The target is a DUF4245 domain-containing protein from Mycobacteriaceae.

Target sequence: MSSRIGYLAPSGKYLSLTQSNADEAALVASIKPESYASGTQDVDGVTWVVYESSDPEPVWTTKLSGPAQVAITGAGGTDEYRTLASATQKQSPLPIKRP

Starting antibody Fv, with heavy (H:) and light (L:) chains each numbered sequentially: VH: QVQLVQSGAEVKKPGSSVKVSCKASGYNFVLYAIHWVRQAPGQGLEWMGEILLVFDKIDYNQRFKGRVTITADESTSTAYMELSSLRSEDTAVYYCARNDFLGGYGLDIWGQGTLVTVSS VL: DIVMTQTPLSLSVTPGQPASISCRSSQSLVYSNGFTLLHWYLQKPGQSPQLLIYEASNRASGVPDRFSGSGSGTDFTLKISRVEAEDVGVYYCMQTVEYPYTFGQGTKLEIK

Co-folded model of the target and the binder:
């Protein structure tokens, strides 16, 4: 079960935010198959795991309260990923499913 | 539960300004854009602009030539549209609306509309 | 500005019969990410617009399956397989590919 929001970031590049009740590995695989955890990013004290693949667009993922796994991916710059991550972790989880 | 509630109808004189509010509830306000769309009596829909707080993004339809100002207050989950130098042709119903998901920008939730009447 | 042209501008339909509304854009509505950013709305008498179809062919939540959207590029169609009395109102297409976002001029559907 997941919900997804797409963004046109200030750079003109697309980003997406996905929330799921899946675990980290399942969510990341659904976005970028054959990716691997390559590092982390700290965003205001929250650790996001960074996944990379042959695709140049990384996946950033973390678990929020209310056991929602979230992921960010797209062609935006690192600053744009960080901006979206910061907003996401301050807010209540998105609805998991829409009727 | 997701809804947008707008301020009430207004009657204005030419040359004045109007500020319409749009209070959001039931969702993460910062992550969704709020759009403003107007409809003159008996006419179609006209996009005025949008605000997306997560990226501090504000975009306007340039046909309004700087007469429109869109703002938002995160602490109250409220968006505002101010239209200045009002003319009689600005008589319209003004809607706020939220986009849906997947980058499609479909406007899935609409406010009830605010009638602004400009008359001498 | 992308010009959106709807045809017909009005139609009268006998209940239970199909209806079809065309929307043509002055340029492609396929965005750089591959999505077709064309949406359909219904405005019932005295109400706010409501989303029917997003991204050319996807029904919004709660929209009956008698509504369907099709097309790509510059030519799009909204179909109602069996018109019901509650379907009366004005139908609008909208593009969100580039600023300013623009609507078609609307198609008024009436029951005869």
């Amino acid at each position: 079960m997941s919900s997804r929001i797409g963004y046109l970031a200030p750079s003109g590049k697309y980003l997406s935010l996905t929330q799921s009740n899946a675990d980290e590995a399942a969510l990341v695989a659904s976005i970028k198959p054959e990716s691997y955890a390559s590092g982390t990013q700290d965003v205001d004290g929250v650790t996001w795991v960074v996944y990379e693949s042959s695709d140049p667009e990384p996946v950033w993922t973390t678990k929020l309260s209310g056991p929602a796994q979230v992921a960010i991916t797209g062609a935006g710059g690192t600053d744009e990923y960080r901006t979206l991550a910061s907003a996401t972790q301050k807010q209540s989880p998105l609805p998991i499913k829409r009727p | 539960q997701v809804q947008l509630v707008q301020s009430g109808a207004e009657v204005k004189k030419p040359g004045s300004s109007v500020k319409v509010s749009c209070k959001a509830s039931g969702y993460n306000f910062v992550l969704y854009a709020i759009h403003w769309v107007r409809q003159a009596p008996g006419q179609g829909l006209e996009w005025m602009g949008e605000i997306l707080l997560v990226f501090d993004k504000i975009d306007y339809n340039q046909r309004f030539k700087g007469r429109v100002t869109i703002t938002a207050d995160e602490s109250t989950s409220t968006a505002y549209m101010e239209l200045s130098s009002l003319r009689s042709e600005d008589t319209a119903v003004y809607y706020c609306a939220r986009n849906d998901f997947l980058g499609g920008y479909g406007l899935d939730i609409w406010g009830q509309g605010t009638l602004v009447t400009v008359s001498s | 500005d992308i010009v959106m042209t709807q045809t017909p501008l009005s139609l009268s339909v006998t209940p239970g019969q199909p209806a079809s509304i065309s929307c043509r854009s002055s340029q492609s509505l396929v965005y750089s990410n591959g999505f077709t950013l064309l949406h359909w709305y219904l405005q019932k008498p005295g109400q706010s617009p409501q989303l029917l179809i997003y991204e050319a062919s996807n029904r919004a939540s709660g929209v009956p399956d008698r509504f369907s959207g099709s097309g790509s590029g510059t030519d799009f169609t909204l179909k109602i397989s069996r018109v019901e009395a509650e379907d009366v109102g004005v139908y609008y297409c909208m593009q969100t590919v580039e600023y300013p976002y623009t609507f078609g001029q609307g198609t008024k559907l009436e029951i005869k």

All structures and outcomes here are computed predictions, and none has been tested by experiment.

## Round 1

Q: L:Tyr31, in CDR-L1, only grazes target Leu8. What is predicted when L:Y31F removes its hydroxyl?

A: Predicted binding is essentially unchanged, so the starting sequence remains the working design. L:Phe31 rests against target Leu8, L:Asn33 and L:Phe35 settle onto target Tyr14, and H:Phe101 gains a backbone hydrogen bond with target Ile5. These contacts bring no clear advantage, and the hydroxyl appears dispensable.

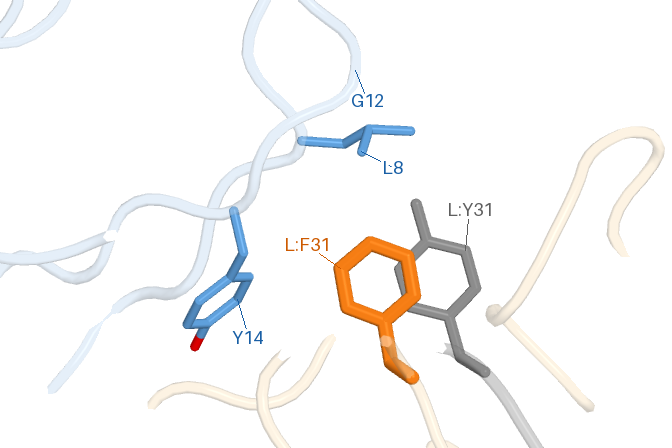
L:Y31F, with the old side chain in gray, the new one in orange, and target Leu8, Gly12 and Tyr14 in blue. These views use one predicted model apiece and draw its polar contacts as dashes; a bond that most other predictions lack is treated as absent in the text.

## Round 2

Q: L:Asn33, also in CDR-L1, makes faint contact with target Tyr14. How does L:N33V fare?

A: It ranks far lower and is set aside. No reliable bound structure emerges, so contacts cannot explain the drop. One possibility is that the loop needs a turn that asparagine adopts easily and beta-branched valine resists.

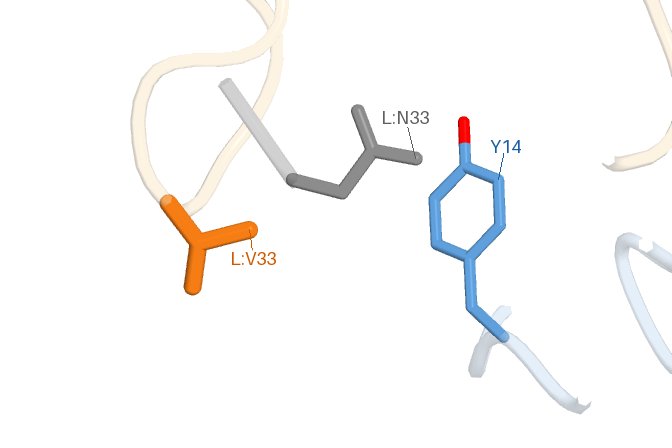
L:N33V beside target Tyr14.

## Round 3

Q: In CDR-H2, H:Phe55 lies against target Tyr7, Ala9 and Pro10, and against Glu80 and Thr83 of the target's helix. What follows from H:F55L?

A: The mutation is predicted to diminish binding severely and is dropped. The antibody can no longer be placed on the target with confidence. Leucine is still hydrophobic, but it probably lacks the broad, flat surface needed to span strand and helix.

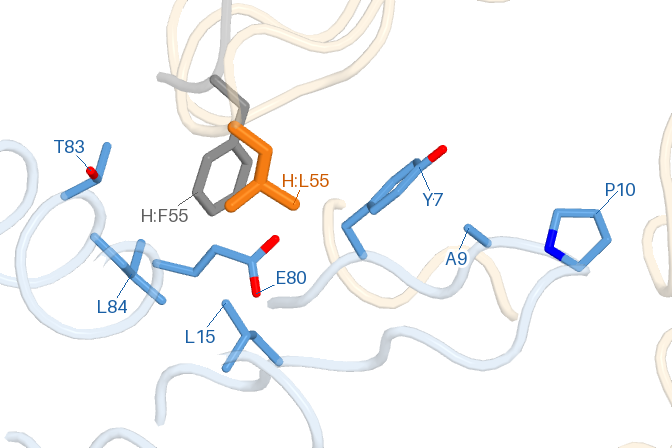
H:F55L among target Tyr7, Ala9, Pro10, Glu80 and Thr83.

## Round 4

Q: H:Leu102, in CDR-H3, brushes target Arg4, Ile5, Gly6 and Tyr14. What happens when H:L102E puts a negative charge there?

A: Predicted binding is improved, and H:L102E enters the working design. The glutamate keeps only a light contact with target Arg4, so direct contacts do not account for the gain. An acid may suit the positive surroundings of target Arg4 and Lys97 better than a poorly buried leucine does.

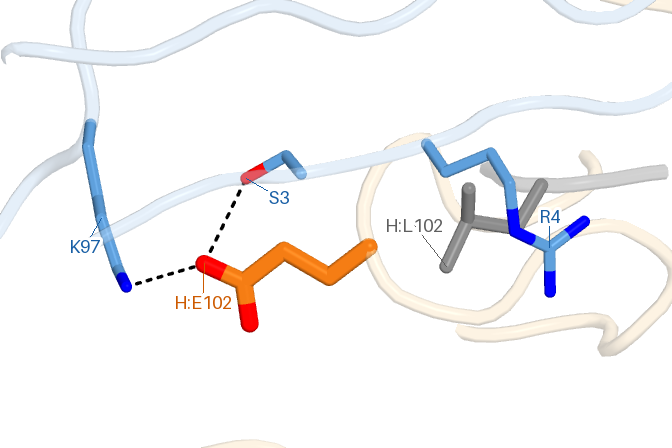
H:L102E near target Ser3, Arg4 and Lys97, with the old binder overlaid on the new pose.

## Round 5

Q: L:Tyr31 still makes only marginal contact with target Leu8. How does the design respond when L:Y31A removes the whole ring?

A: It ranks higher, and the mutation is carried forward. L:Ala31 sits against target Tyr14. Elsewhere, H:Asn28 hydrogen-bonds to target Gln91, H:Phe101 meets target Pro95, and H:Gly103 gains a backbone hydrogen bond to target Arg4, while H:Val54 leaves target Tyr7. Since phenylalanine here made little difference, the likely benefit is reduced bulk, which may let the antibody seat itself better.

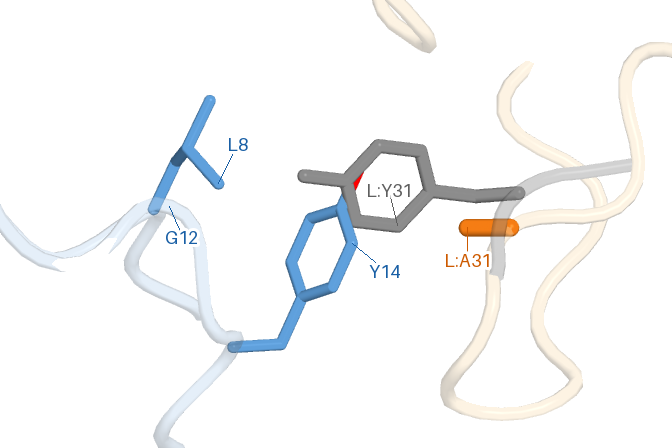
L:Y31A with target Leu8, Gly12 and Tyr14.

## Round 6

Q: L:Tyr101, in CDR-L3, just reaches target Leu8. What is the effect of L:Y101A?

A: The mutation is predicted to be harmless but no help, and it is not kept. The alanine has no stable contact with the target, while H:Phe101 picks up target Lys97. This tyrosine ring seems to contribute little.

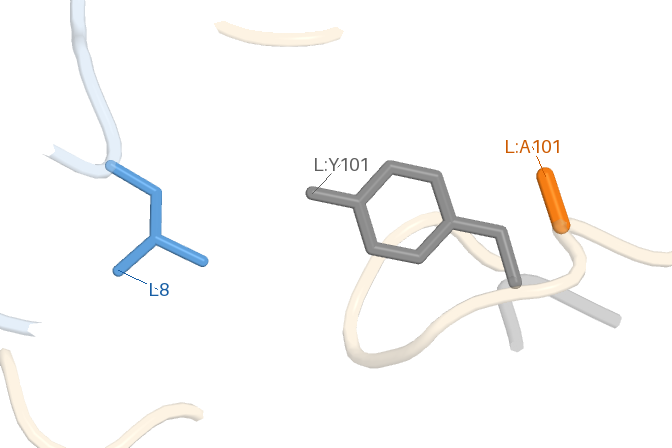
L:Y101A next to target Leu8.

## Round 7

Q: L:Leu37, in CDR-L1, presses against target Tyr14. Where does L:L37P rank?

A: It ranks lower than the working design, which stays as it is. Proline loses the contact with target Tyr14. H:Phe101 and H:Gly103 lose their backbone hydrogen bonds to target Arg4, and H:Phe101 leaves target Pro95, although H:Leu31 gains target Leu17 and H:Val54 regains target Tyr7. Proline restricts the backbone and lacks an amide hydrogen, so it may distort CDR-L1 and unsettle the neighboring CDR-H3.

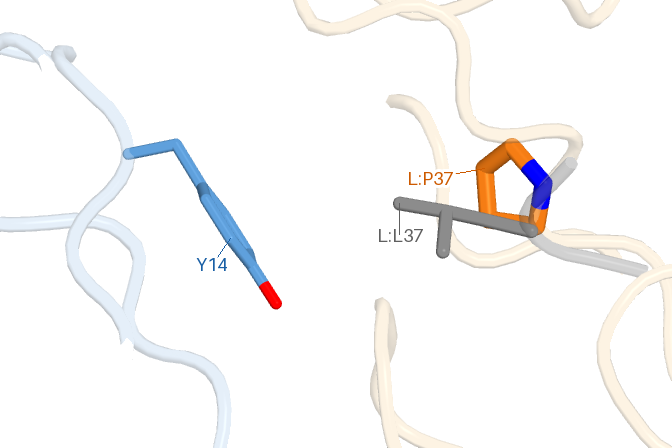
L:L37P alongside target Tyr14.

## Round 8

Q: H:Gly104, in CDR-H3, skims target Arg4, Ile5 and Gly6. What does an acid do here, in H:G104D?

A: It is computed to be unfavorable and is discarded. The aspartate retains only slight contact with target Gly6. H:Gly103 loses its hydrogen bond to target Arg4, H:Phe101 parts from target Pro95, and H:Tyr105 from target Gly6. New contacts of H:Leu31 with target Thr88 and H:Val54 with target Tyr7 do not compensate. Glycine's small size or flexibility probably lets the loop lie close to the strand.

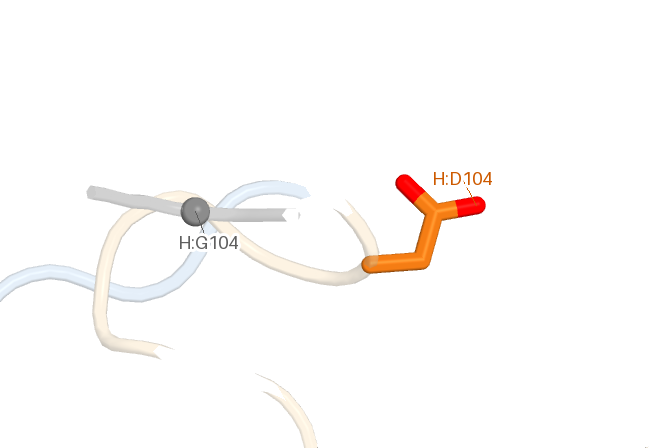
H:G104D, with the old binder overlaid on the new pose and no target residue near enough to draw.

## Round 9

Q: H:Leu31, in CDR-H1, makes a backbone hydrogen bond to target Tyr7 and leans on target Ala87. What comes of H:L31G?

A: Predicted binding is sharply reduced, and the leucine stays. The modelled complex is too uncertain for its contacts to be read. Glycine could in principle make the same hydrogen bond, so the likely causes are lost hydrophobic contact with the helix and a looser loop.

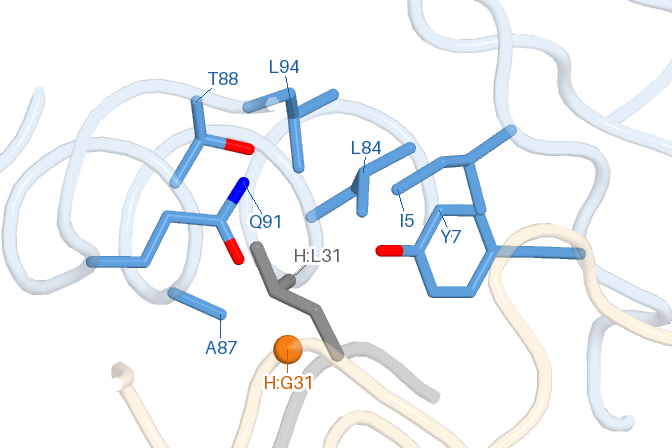
H:L31G amid target residues including Tyr7, Leu84, Ala87 and Gln91.

## Round 10

Q: H:Phe101, in CDR-H3, contacts target Ser3 and Pro95, and its backbone hydrogen-bonds with that of target Arg4. How does H:F101D compare?

A: It is predicted to boost binding greatly and joins the working design. The aspartate preserves the backbone bond and trades the ring's contacts for a salt bridge with target Lys97. H:Leu31 also gains contact with target Leu17. Charge pairing appears to be worth more than aromatic surface at this basic patch.

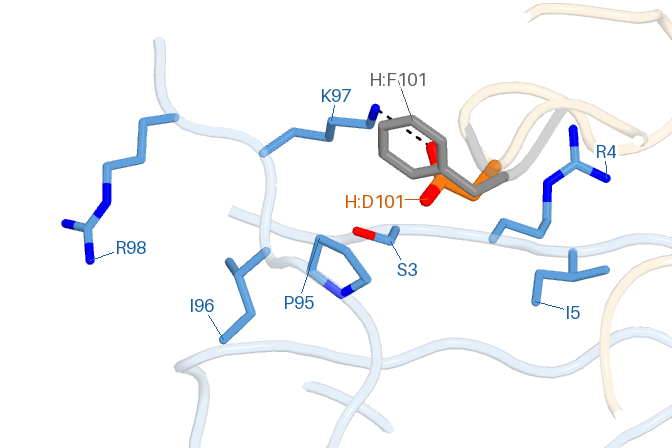
H:F101D with nearby target residues including Ser3, Arg4, Pro95 and Lys97.

## Round 11

Q: H:Tyr105, in CDR-H3, covers target Gly6 and Tyr14. What results from the larger ring of H:Y105W?

A: The variant ranks about level, so tyrosine is retained. Tryptophan keeps both contacts and extends to target Tyr7 and Leu8, while H:Leu31 loses target Leu17. Either aromatic seems to serve, with the wider coverage perhaps offset by a small shift elsewhere.

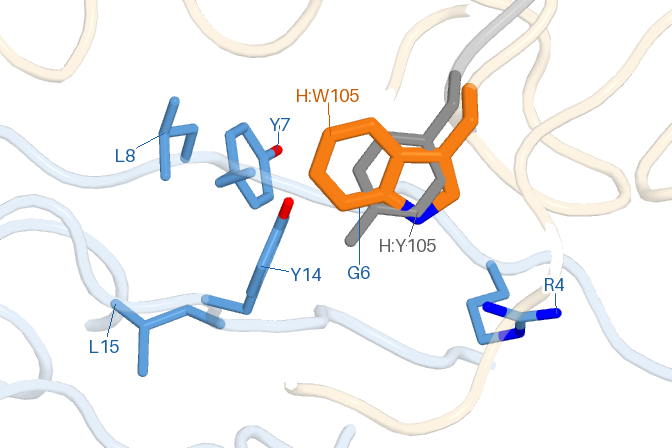
H:Y105W against target Gly6, Tyr7, Leu8 and Tyr14.

## Round 12

Q: H:Lys57, in CDR-H2, lies along target Ala9 and Pro10. What if H:K57E reverses its charge?

A: The reversal is predicted to be harmful and is left out. Glutamate holds on to target Pro10 but not Ala9. Its shorter chain offers less nonpolar surface, and its charge may be unwelcome on the side of the site that includes target Glu80.

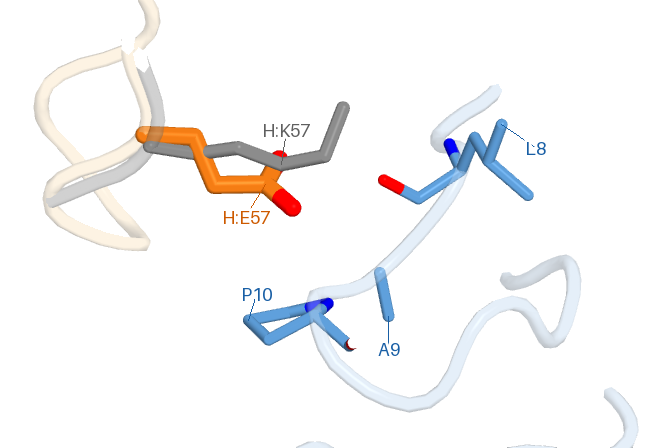
H:K57E near target Leu8, Ala9 and Pro10.

## Round 13

Q: H:Asp100, in CDR-H3, has only a glancing contact with target Arg4. How does H:D100R turn out?

A: Predicted binding is reduced, and the working design keeps its aspartate. The arginine lightly touches target Arg4 and Ile5, but the salt bridge from H:Asp101 to target Lys97 disappears, as does the contact of H:Leu31 with target Leu17. A bulky positive residue probably spoils the match between this acidic loop and the basic patch.

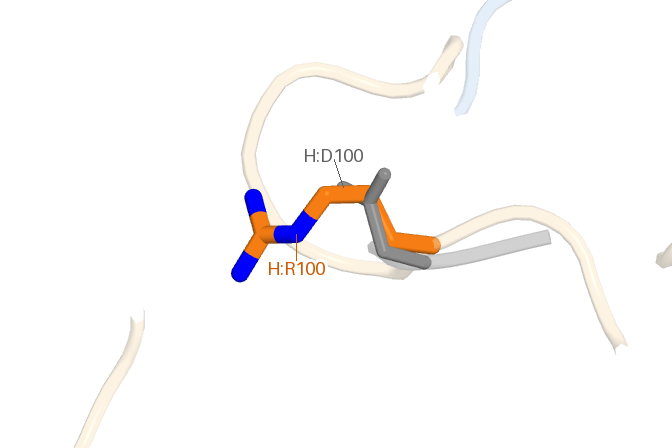
H:D100R, with no target residue close enough to be shown.

## Round 14

Q: H:Asn28, in CDR-H1, rests on target Gln91. What does the shorter side chain of H:N28S bring?

A: It is computed to be roughly neutral and is not adopted. Serine keeps that contact and hydrogen-bonds to the backbone of target Ser92. H:Leu31 exchanges target Leu17 for Gln91, and L:Val97 gains a backbone hydrogen bond to target Tyr14. Such bonds may add little because they replace bonds to water.

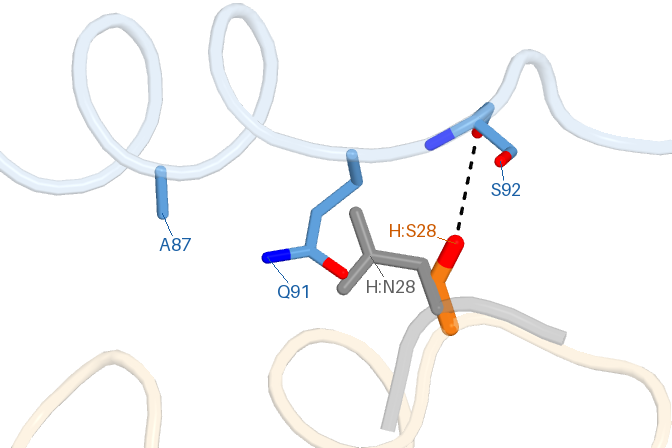
H:N28S beside target Ala87, Gln91 and Ser92.

## Round 15

Q: H:Phe55 sits among target Tyr7, Ala9, Pro10, Glu80 and Thr83. What is predicted when H:F55Y adds a hydroxyl?

A: Predicted binding is about the same, and phenylalanine remains. Tyrosine keeps all these contacts and adds a hydrogen bond to the backbone of target Glu80. Together with the leucine result, this suggests that the aromatic ring is what matters.

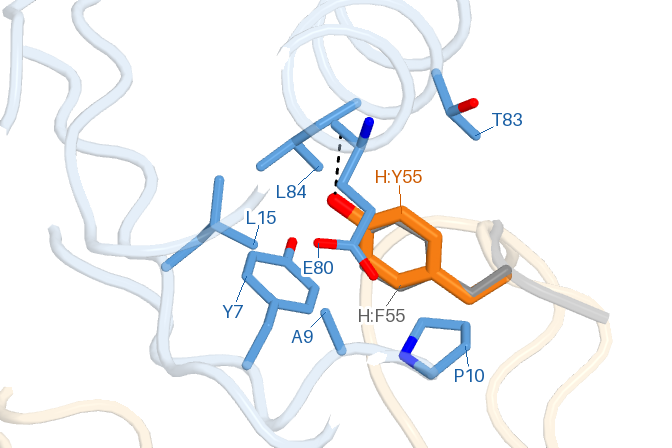
H:F55Y surrounded by target Tyr7, Ala9, Pro10, Glu80 and Thr83.

## The design and its target

The best design of the series carries H:F101D/H:L102E/L:Y31A. It ranks far higher than the start, and its interface is predicted with confidence.

Final sequence: VH: QVQLVQSGAEVKKPGSSVKVSCKASGYNFVLYAIHWVRQAPGQGLEWMGEILLVFDKIDYNQRFKGRVTITADESTSTAYMELSSLRSEDTAVYYCARNDDEGGYGLDIWGQGTLVTVSS VL: DIVMTQTPLSLSVTPGQPASISCRSSQSLVASNGFTLLHWYLQKPGQSPQLLIYEASNRASGVPDRFSGSGSGTDFTLKISRVEAEDVGVYYCMQTVEYPYTFGQGTKLEIK

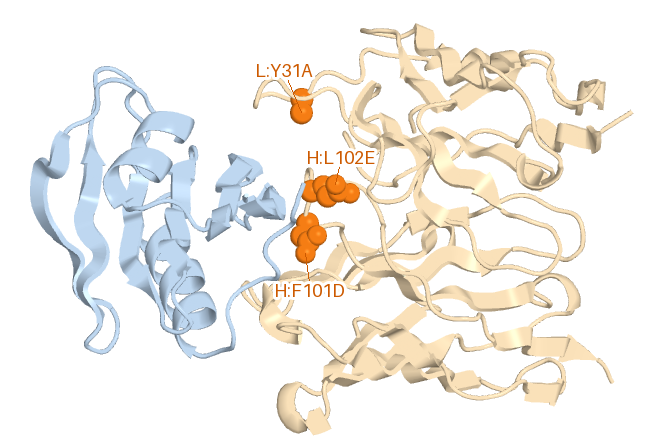
The whole final complex, with the target in pale blue, the binder in pale orange, and side chains that differ from the start as orange spheres.

The predictions favor acidic residues facing target Arg4 and Lys97. H:Asp101 pairs with the backbone of the former and the charge of the latter, H:Glu102 lies against target Lys97, and L:Glu55 forms a salt bridge with target Arg4. Placement matters, since H:Gly104 ranks above an aspartate at its position.

Where the target's Tyr7 strand meets its helix, the predictions favor hydrophobic side chains: H:Leu31 and an aromatic ring at H:55, with H:Lys57 alongside. Around target Tyr14, they favor a small residue at L:31, retention of L:Asn33 and L:Leu37, and either tyrosine or tryptophan at H:105.

The predictions argue most strongly against glycine at H:31, leucine at H:55 and valine at L:33, and also against proline at L:37 and charge reversal at H:57 or H:100. Extra contacts alone often leave the ranking unchanged, so the favored binder appears to be one that matches the target's charge while preserving its own hydrophobic anchors and loop shapes.